# Reshaping a nanobody against a CdiI immunity protein

The target is a CdiI immunity protein domain-containing protein from Gammaproteobacteria.

Target sequence: MKDFINIHDYIISSEIVGDWDGQEEEVTDRINSMIHQAYNMFPEDVSTESAEKLFDELWAAVAGQEFVIEAEYDELESWLDTFVRQKLDEIEYD

Starting nanobody, numbered sequentially along the chain: QVQLQESGGGTVQPGGSLKLSCSAAPEIAAAAKNMGWFRQAPGQEREFVAGIYWREGYAYYADSVKGRFTISRDNAMNAVYLQMNSVKAEDTAVYYCAATTSLFILRSSEEYDYWGQGTQVTVSS

The predicted pose of the binder on its target:
């Protein structure tokens, strides 16, 4: 159930994003923004296991990736929407 | 129509505490994804103080206030708060409540859509 997911457990710190030559706060902000939006896209009956898997896959997709900082906000939002919808469909099948 | 309304400003001694409140109109409370506080001292640009994800409650801060100020919200009351502790002379400013429909954490005033009229905070010896 979505209500049992504590999103604060998935929020990252600037210490784990790597070296971005002074852009670490912005990269961290963008990733945490995407984590919040992914949470908002979860169906009310999402399991904690499925949510954790999606958050892990999101991190794997964005960690160290230049598009996180280079994309416009609209482009990043569109990418995230597609990513989350695709992953939610895959989890339901599994 | 009144969109955001701040209250709680006043005079406080250095090292003291003050709590600001912001009331959001129902349409703003329904639309906002992030809410925050900015401040502006005379002759300065409006600067970010603190923000919060309206629904989730995740808070983020400017470095200058981290550890001293706490942003919080009450979704039932359509309210956002700024608890100011250990205040300093440089905290003297007009404080503005702001809201955005962006899903992103934004620390620049140009990125916020809705604004209150401001409330004066004065830190005086």

Every structure and binding outcome here is a computed prediction, with nothing measured in an assay.

## The CDR2 tyrosines

Do the binder swaps Tyr53Gln, Gly57Met, Tyr58Leu and Ile105Val disrupt predicted association with the target?

Result: Yes, severely. In the parent (the best design so far, here the starting one), Tyr53 hydrogen-bonds to target Ser33 and rests on His36, while Tyr58 lies against target His8, Ile11 and His36. Both rings go, and the variant has no reliable pose, though the other swaps may share the blame.

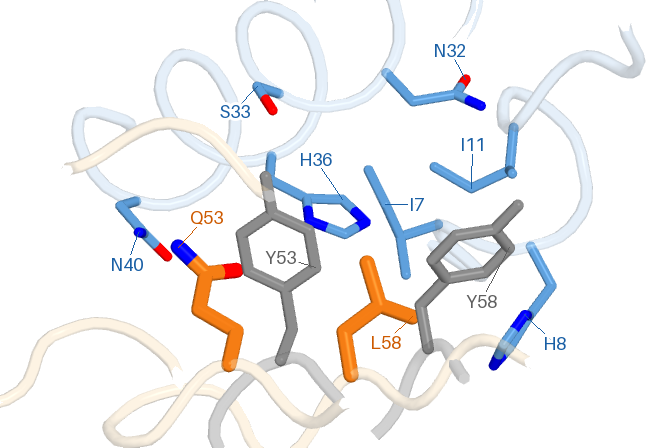
Tyr58Leu and Tyr53Gln near target His8, Ile11, Ser33 and His36, with old side chains gray, new ones orange and target residues blue. The close-ups each come from a single predicted structure, whose polar contacts are dashed; the text follows the consensus of the predictions, so the two can differ.

Is the Tyr53Lys, Glu56Gly, Tyr58Asp variant expected to bind worse?

Result: Yes, far worse. Charges replace the same rings, and glycine removes the side chain that meets target Ile7, His36 and Asn40. No dependable pose emerges, perhaps because so little of CDR2's packing surface remains.

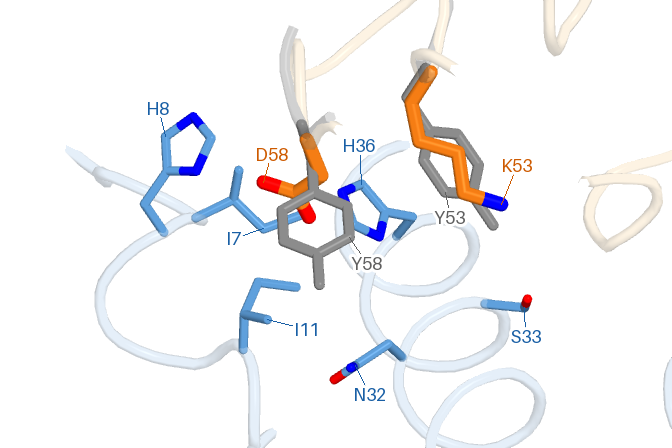
Tyr58Asp and Tyr53Lys, overlaid on the parent's pose, near target Ile11, Ser33 and His36.

Is predicted binding better with Tyr53Arg, Tyr58Arg and Leu106Arg?

Result: No, much worse, and the pose is uncertain. Arginine is large but flexible and charged, probably a poor substitute for the CDR2 rings or for CDR3's Leu106, which touches target Tyr73.

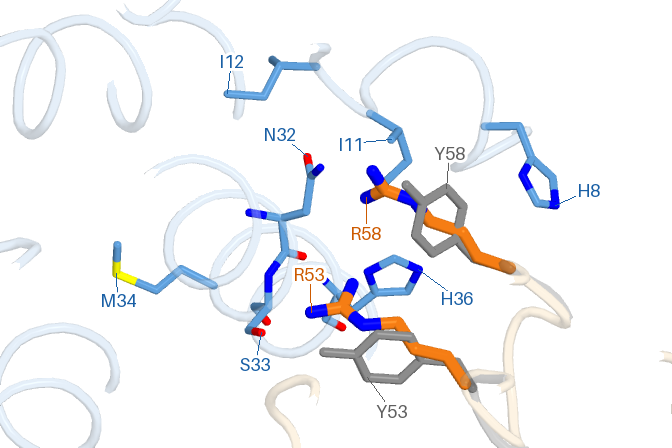
Tyr58Arg and Tyr53Arg, overlaid on the parent's pose, near target His8, Ile11 and His36.

## Position 53 and the CDR3 loop

Do Tyr53Gln, Leu106Glu and Arg107Thr sacrifice predicted binding strength?

Result: Yes, a great deal. The parent's Arg107 forms salt bridges with target Glu25 and Asp29, which neutral threonine cannot do. With a new acid beside it and the Tyr53 ring gone, the variant finds no convincing placement.

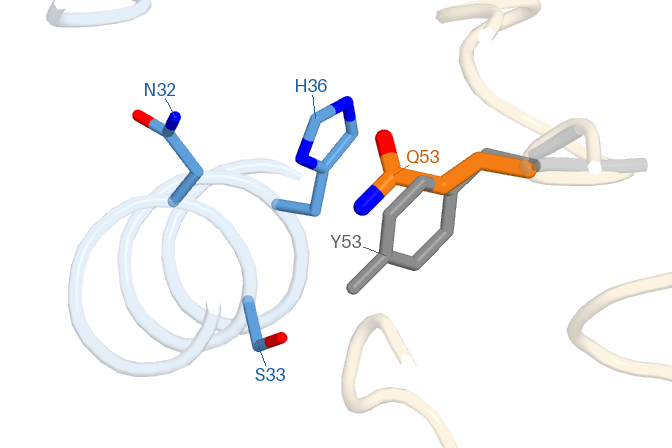
Tyr53Gln, overlaid on the parent's pose, near target Asn32, Ser33 and His36.

Compared with the parent, do Tyr53Met and Arg107Asp improve predicted binding?

Result: No, it declines sharply, leaving the pose unresolved. Aspartate would likely repel the target acids that Arg107 attracts. Methionine also lacks the hydroxyl of Tyr53, so the cost cannot be pinned on either swap.

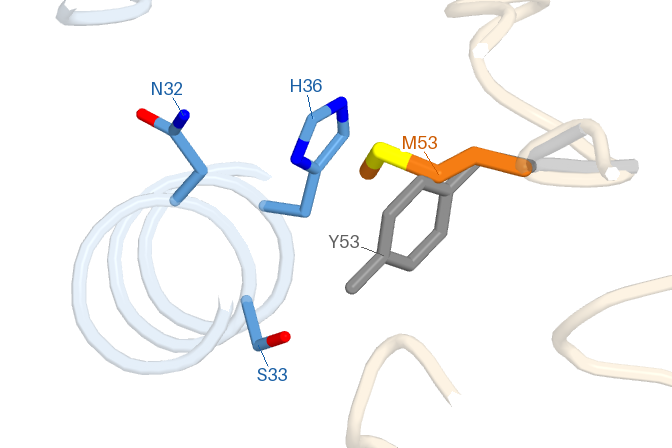
Tyr53Met, overlaid on the parent's pose, near target Asn32, Ser33 and His36.

With Tyr53Leu, Arg55Gly, Phe104His and Ile105His, does the modelled binder become less sticky?

Result: Yes, far less, with no trustworthy pose. Phe104 packs against target Ser33, Tyr73 and Leu76, and Ile105 against target Asp29. The more polar histidines may fill these places poorly, although CDR2 changes too.

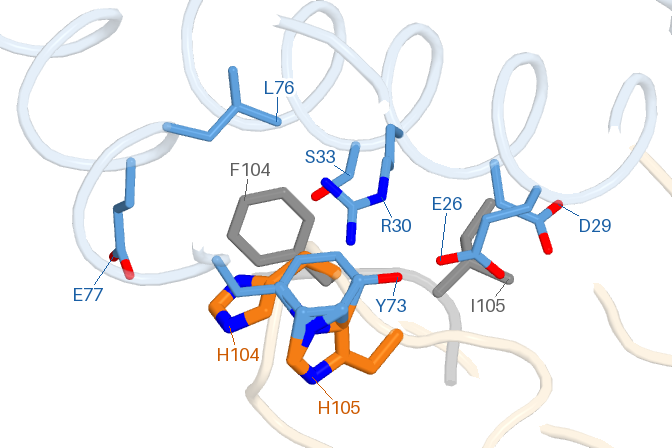
Phe104His and Ile105His near target Asp29, Ser33, Tyr73 and Leu76.

Do Leu103Val, Ile105Ala and Leu106Gln disrupt predicted association?

Result: Yes, it weakens. The parent's Leu103 reaches target Gln37 and Glu77. Shortening it and Ile105, while making position 106 polar, plausibly thins CDR3's packing, but the pose is too uncertain to tell.

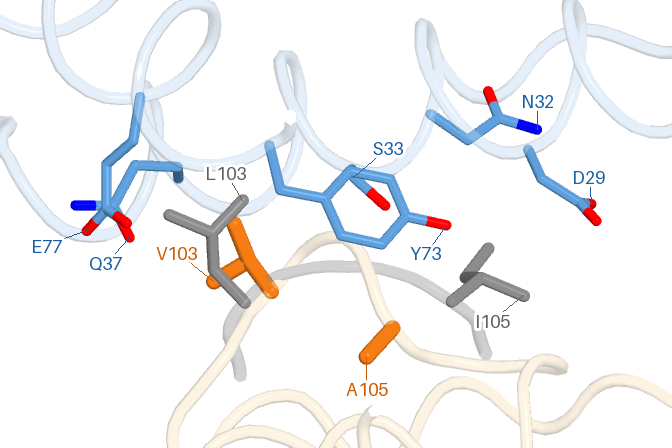
Leu103Val and Ile105Ala near target Asp29, Ser33, Gln37 and Glu77.

## In and around the contact loops

Is the Asn34Gln, Ser109Ala variant expected to bind worse?

Result: No, better, and it becomes the parent. Neither position, in CDR1 and CDR3 respectively, steadily touches the target before or after, so the effect is presumably indirect.

Elsewhere, framework Lys66 gains a salt bridge to target Glu25, Glu56 gains a backbone hydrogen bond to target His8, and Leu103 shifts from target Glu77 to Asn40. Tyr53 loses its bond to target Ser33, and Tyr58 leaves target His8.

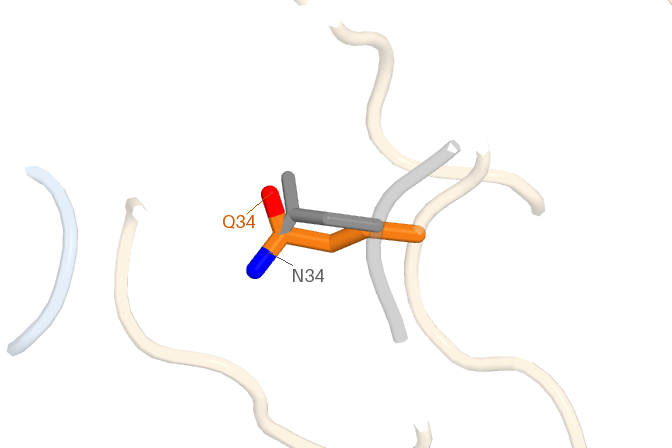
Asn34Gln, with no target residue close enough to be drawn.

Is predicted binding better with Tyr58Lys, Leu103Ser, Ile105Tyr and Arg107Asn?

Result: No, far worse. These swaps remove the ring against target Ile11 and His36, the leucine against target Gln37 and Asn40, and the charge facing target Glu25 and Asp29. Any of those losses could explain why no firm pose appears.

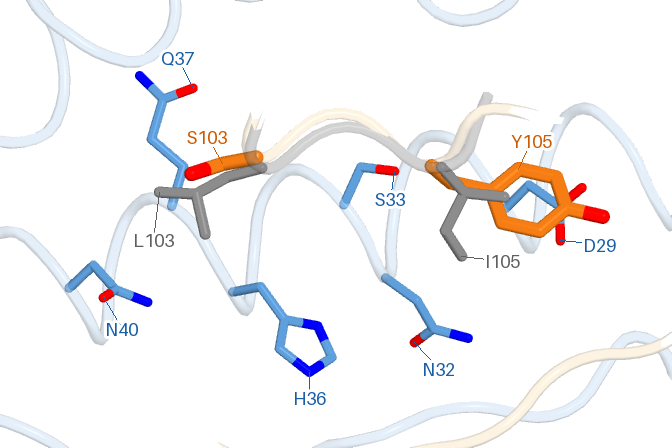
Ile105Tyr and Leu103Ser, overlaid on the parent's pose, near target Asp29, Gln37 and Asn40.

Do Tyr53Asn, Arg55Ser, Gly57Glu and Arg107Phe sacrifice predicted binding strength?

Result: Yes, heavily, and docking is unreliable. Positions 55 and 57 have little target contact to lose. Likelier causes are the smaller side chain facing target His36 and an uncharged ring where Arg107 paired with the target's acids.

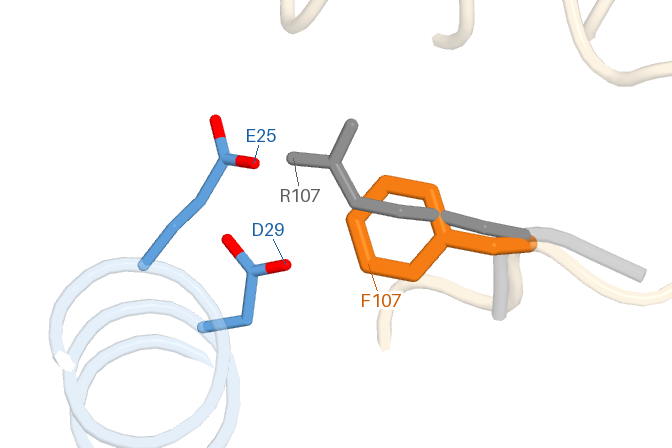
Arg107Phe, overlaid on the parent's pose, near target Glu25 and Asp29.

Relative to the parent, do Arg55Asn and Glu56Ser improve predicted binding?

Result: No, it falls steeply. Glu56 packs against target Ile7, His36 and Tyr39 and hydrogen-bonds to His8 and Asn40. Ser56 meets only target His36, through packing and a hydrogen bond, while Tyr58 gains a bond to target Asn32. The lost reach may matter here, but so may Asn55, despite making no steady contact.

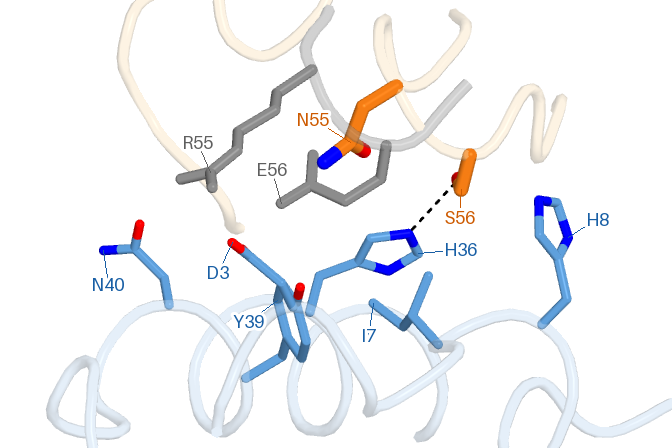
Glu56Ser and Arg55Asn near target Ile7, His8, His36, Tyr39 and Asn40.

With Ala31Arg, Leu103Ser, Phe104Tyr and Ile105Pro, does the modelled binder become less sticky?

Result: Yes, much less, and it has no settled pose. Ile105 hydrogen-bonds to target Ser33 through its backbone, which proline could distort. Serine also strips bulk from position 103, so the effect of tyrosine at 104 remains unknown.

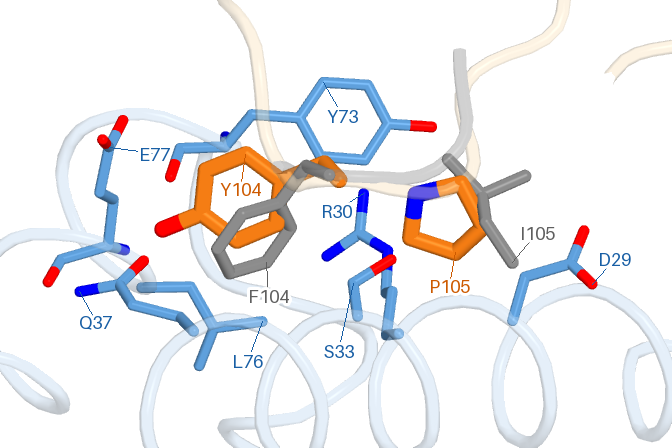
Phe104Tyr and Ile105Pro, overlaid on the parent's pose, near target Asp29, Ser33, Tyr73 and Leu76.

## The surfaces around target His36 and Tyr73

Do Tyr53Leu, Arg55Lys, Glu56Ile and Phe104Trp disrupt predicted association?

Result: No, they promote it, and this variant is the new parent. Trp104 keeps phenylalanine's contacts with target Ser33, Met34, Tyr73, Leu76 and Glu77, and its larger ring also reaches Arg30.

In CDR2, Leu53 covers target Asn32 and His36. Lys55 packs against target His36 and Tyr39, with a backbone hydrogen bond to His36. Ile56 gives up glutamate's hydrogen bonds but adds target Ile11. Broader packing plausibly helps, though no single swap can take the credit.

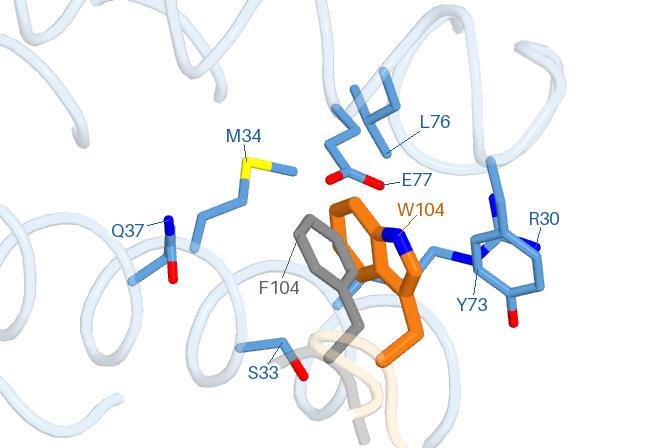
Phe104Trp among target Arg30, Ser33, Met34, Tyr73, Leu76 and Glu77.

Is the Leu53Tyr, Lys55Tyr, Leu103Ala, Arg107Asn variant expected to bind worse?

Result: Yes, far worse, with no credible pose. Alanine is probably too short to reach target Gln37 and Glu77, and asparagine cannot keep the salt bridge to target Asp29. These losses could mask whatever the new tyrosines do.

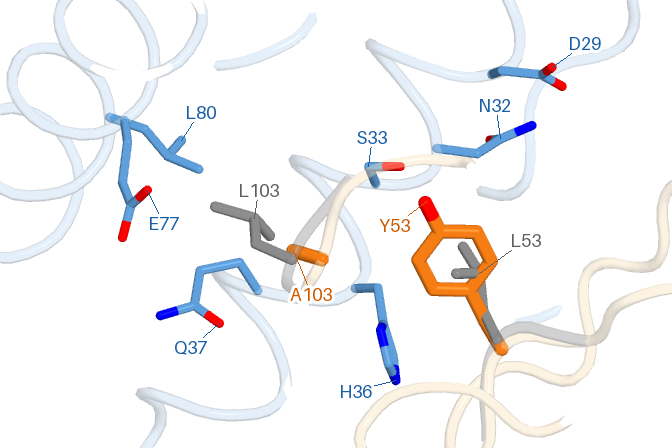
Leu53Tyr and Leu103Ala, overlaid on the parent's pose, near target Ser33, His36, Gln37 and Glu77.

Is predicted binding better with Leu53Tyr, Ile56Ser and Ser108Arg?

Result: Yes, far better, and all three swaps carry forward. Tyr53 again hydrogen-bonds to target Ser33. Ser56 trades isoleucine's packing for hydrogen bonds to target His36 and, through the backbone, His8. Tyr58 bonds to target Asn32, although Lys55 loses its bond to target His36.

This polar network may explain the gain. Arg108 makes no steady contact, but its charge could suit this acidic target. Serine at 56 also appeared in a much weaker variant, so its value seems to depend on context.

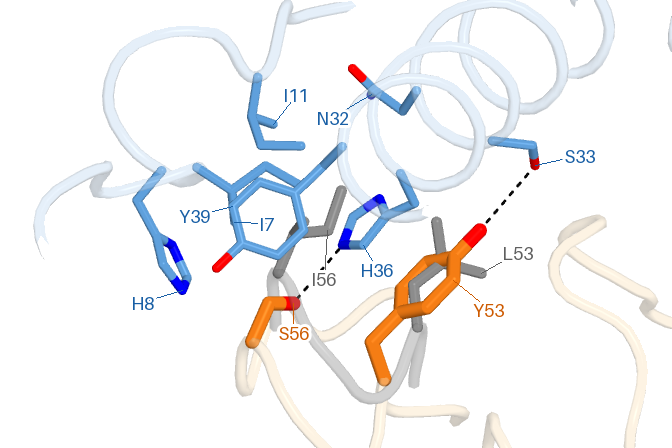
Ile56Ser and Leu53Tyr near target His8, Asn32, Ser33 and His36.

## The CDR3 tip and CDR2's polar contacts

Do Ile105Tyr and Leu106Gly sacrifice predicted binding strength?

Result: Yes, substantially. Tyr105 keeps isoleucine's contacts with target Asp29 and Ser33 and adds hydrogen bonds to target Glu26 and Tyr73. Leu106 had only grazed target Tyr73, and Arg107 now stops packing against target Glu25. These contacts hardly explain so large a drop; glycine may loosen the loop.

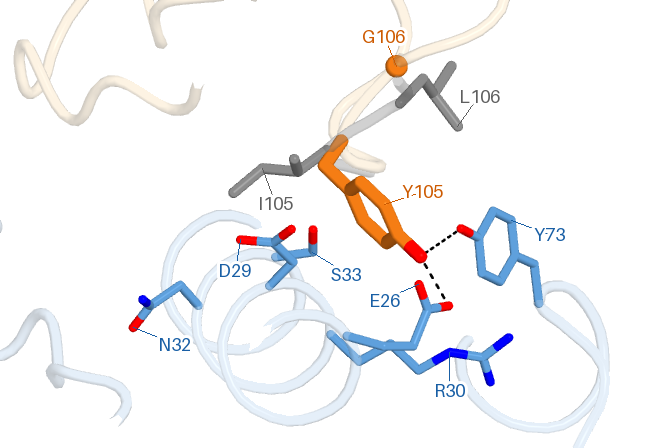
Ile105Tyr and Leu106Gly near target Glu26, Asp29, Ser33 and Tyr73.

Against the parent, do Leu103Ser, Trp104Tyr, Ile105Ser and Glu111Ala improve predicted binding?

Result: No, it drops sharply, and the pose becomes doubtful. The parent's Trp104 spans target residues from Arg30 to Glu77 and hydrogen-bonds to Glu77. A smaller ring flanked by serines probably cannot cover that surface. Glu111 has no steady contact to lose.

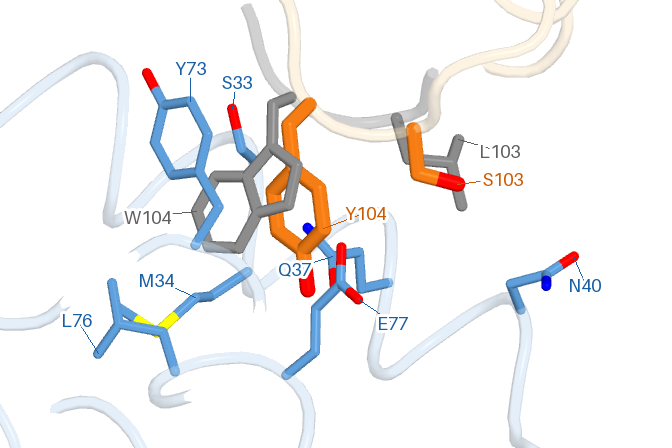
Trp104Tyr and Leu103Ser, overlaid on the parent's pose, near target Met34, Gln37, Tyr73 and Glu77.

With Tyr53Asn and Tyr58Phe, does the modelled binder become less sticky?

Result: Yes, far less. Asn53 only brushes target His36 and makes no bond to Ser33. Phe58 still packs against target Ile11 and His36 and adds His8, but has no hydroxyl for Asn32. Leu103 also leaves target Asn40. Keeping a ring at 58 appears insufficient to offset these losses.

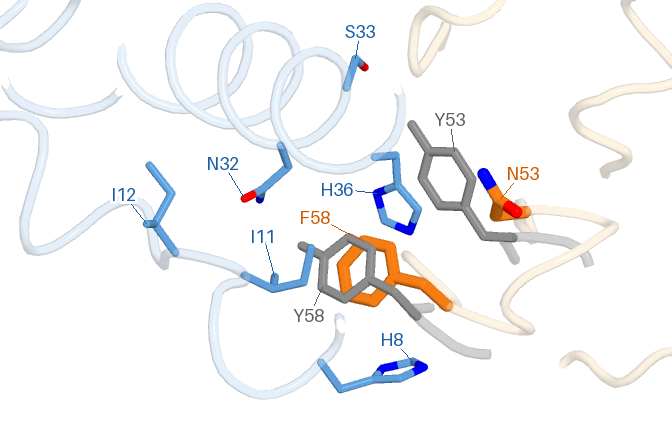
Tyr58Phe and Tyr53Asn near target Ile11, Asn32, Ser33 and His36.

Do Ile28Val, Ser56Asp, Glu110Ser and Tyr112Trp disrupt predicted association?

Result: Yes, it weakens. Only position 56 steadily touches the target, and aspartate keeps serine's bonds to target His8 and His36 while adding Ile7. However, Tyr53 and Tyr58 lose their hydrogen bonds to target Ser33 and Asn32, which may account for the decline.

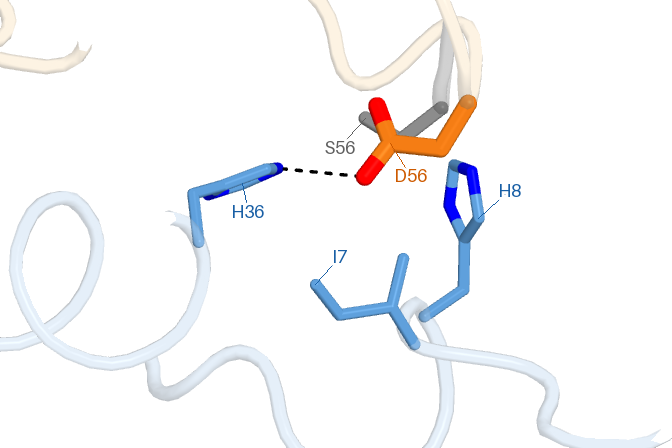
Ser56Asp near target Ile7, His8 and His36.

## What this target wants

The best design is the parent formed by Leu53Tyr, Ile56Ser and Ser108Arg. It has a confidently modelled interface and is predicted to bind far better than the start, from which it differs by Asn34Gln, Arg55Lys, Glu56Ser, Phe104Trp, Ser108Arg and Ser109Ala.

Final sequence: QVQLQESGGGTVQPGGSLKLSCSAAPEIAAAAKQMGWFRQAPGQEREFVAGIYWKSGYAYYADSVKGRFTISRDNAMNAVYLQMNSVKAEDTAVYYCAATTSLWILRRAEEYDYWGQGTQVTVSS

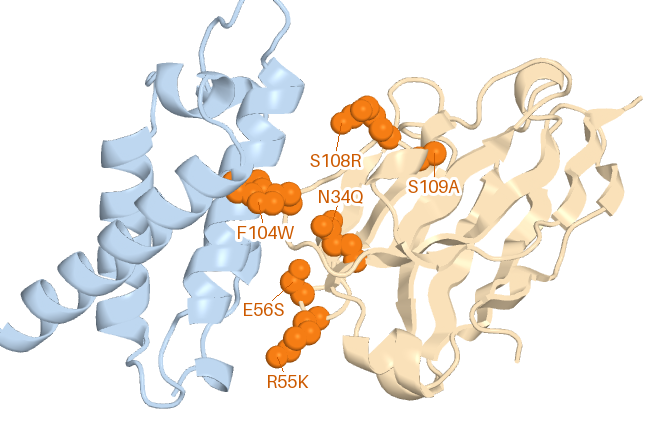
The final complex, with the target pale blue, the binder pale orange and side chains that differ from the start as orange spheres.

Every variant combines swaps, so preferences at single positions are inferences. In CDR2, the predictions favor tyrosines at 53 and 58, packing against target His36 and hydrogen-bonding to target Ser33 and Asn32, respectively. Leucine at 53 can be accommodated. Position 56 takes different chemistries depending on context, with serine bonding to target His8 and His36 in the best design.

In CDR3, they favor a large aromatic at 104, tryptophan in the best design, against the target surface formed by Arg30, Met34, Tyr73, Leu76 and Glu77. Aliphatic side chains flank it: Leu103 against target Gln37 and Asn40, and Ile105 against target Asp29, with a backbone bond to Ser33. Position 107 calls for arginine's positive charge opposite target Glu25 and Asp29.

The predictions argue against charged replacements for the CDR2 tyrosines, shrinking position 103, replacing Ile105 and Leu106, or removing the charge at 107.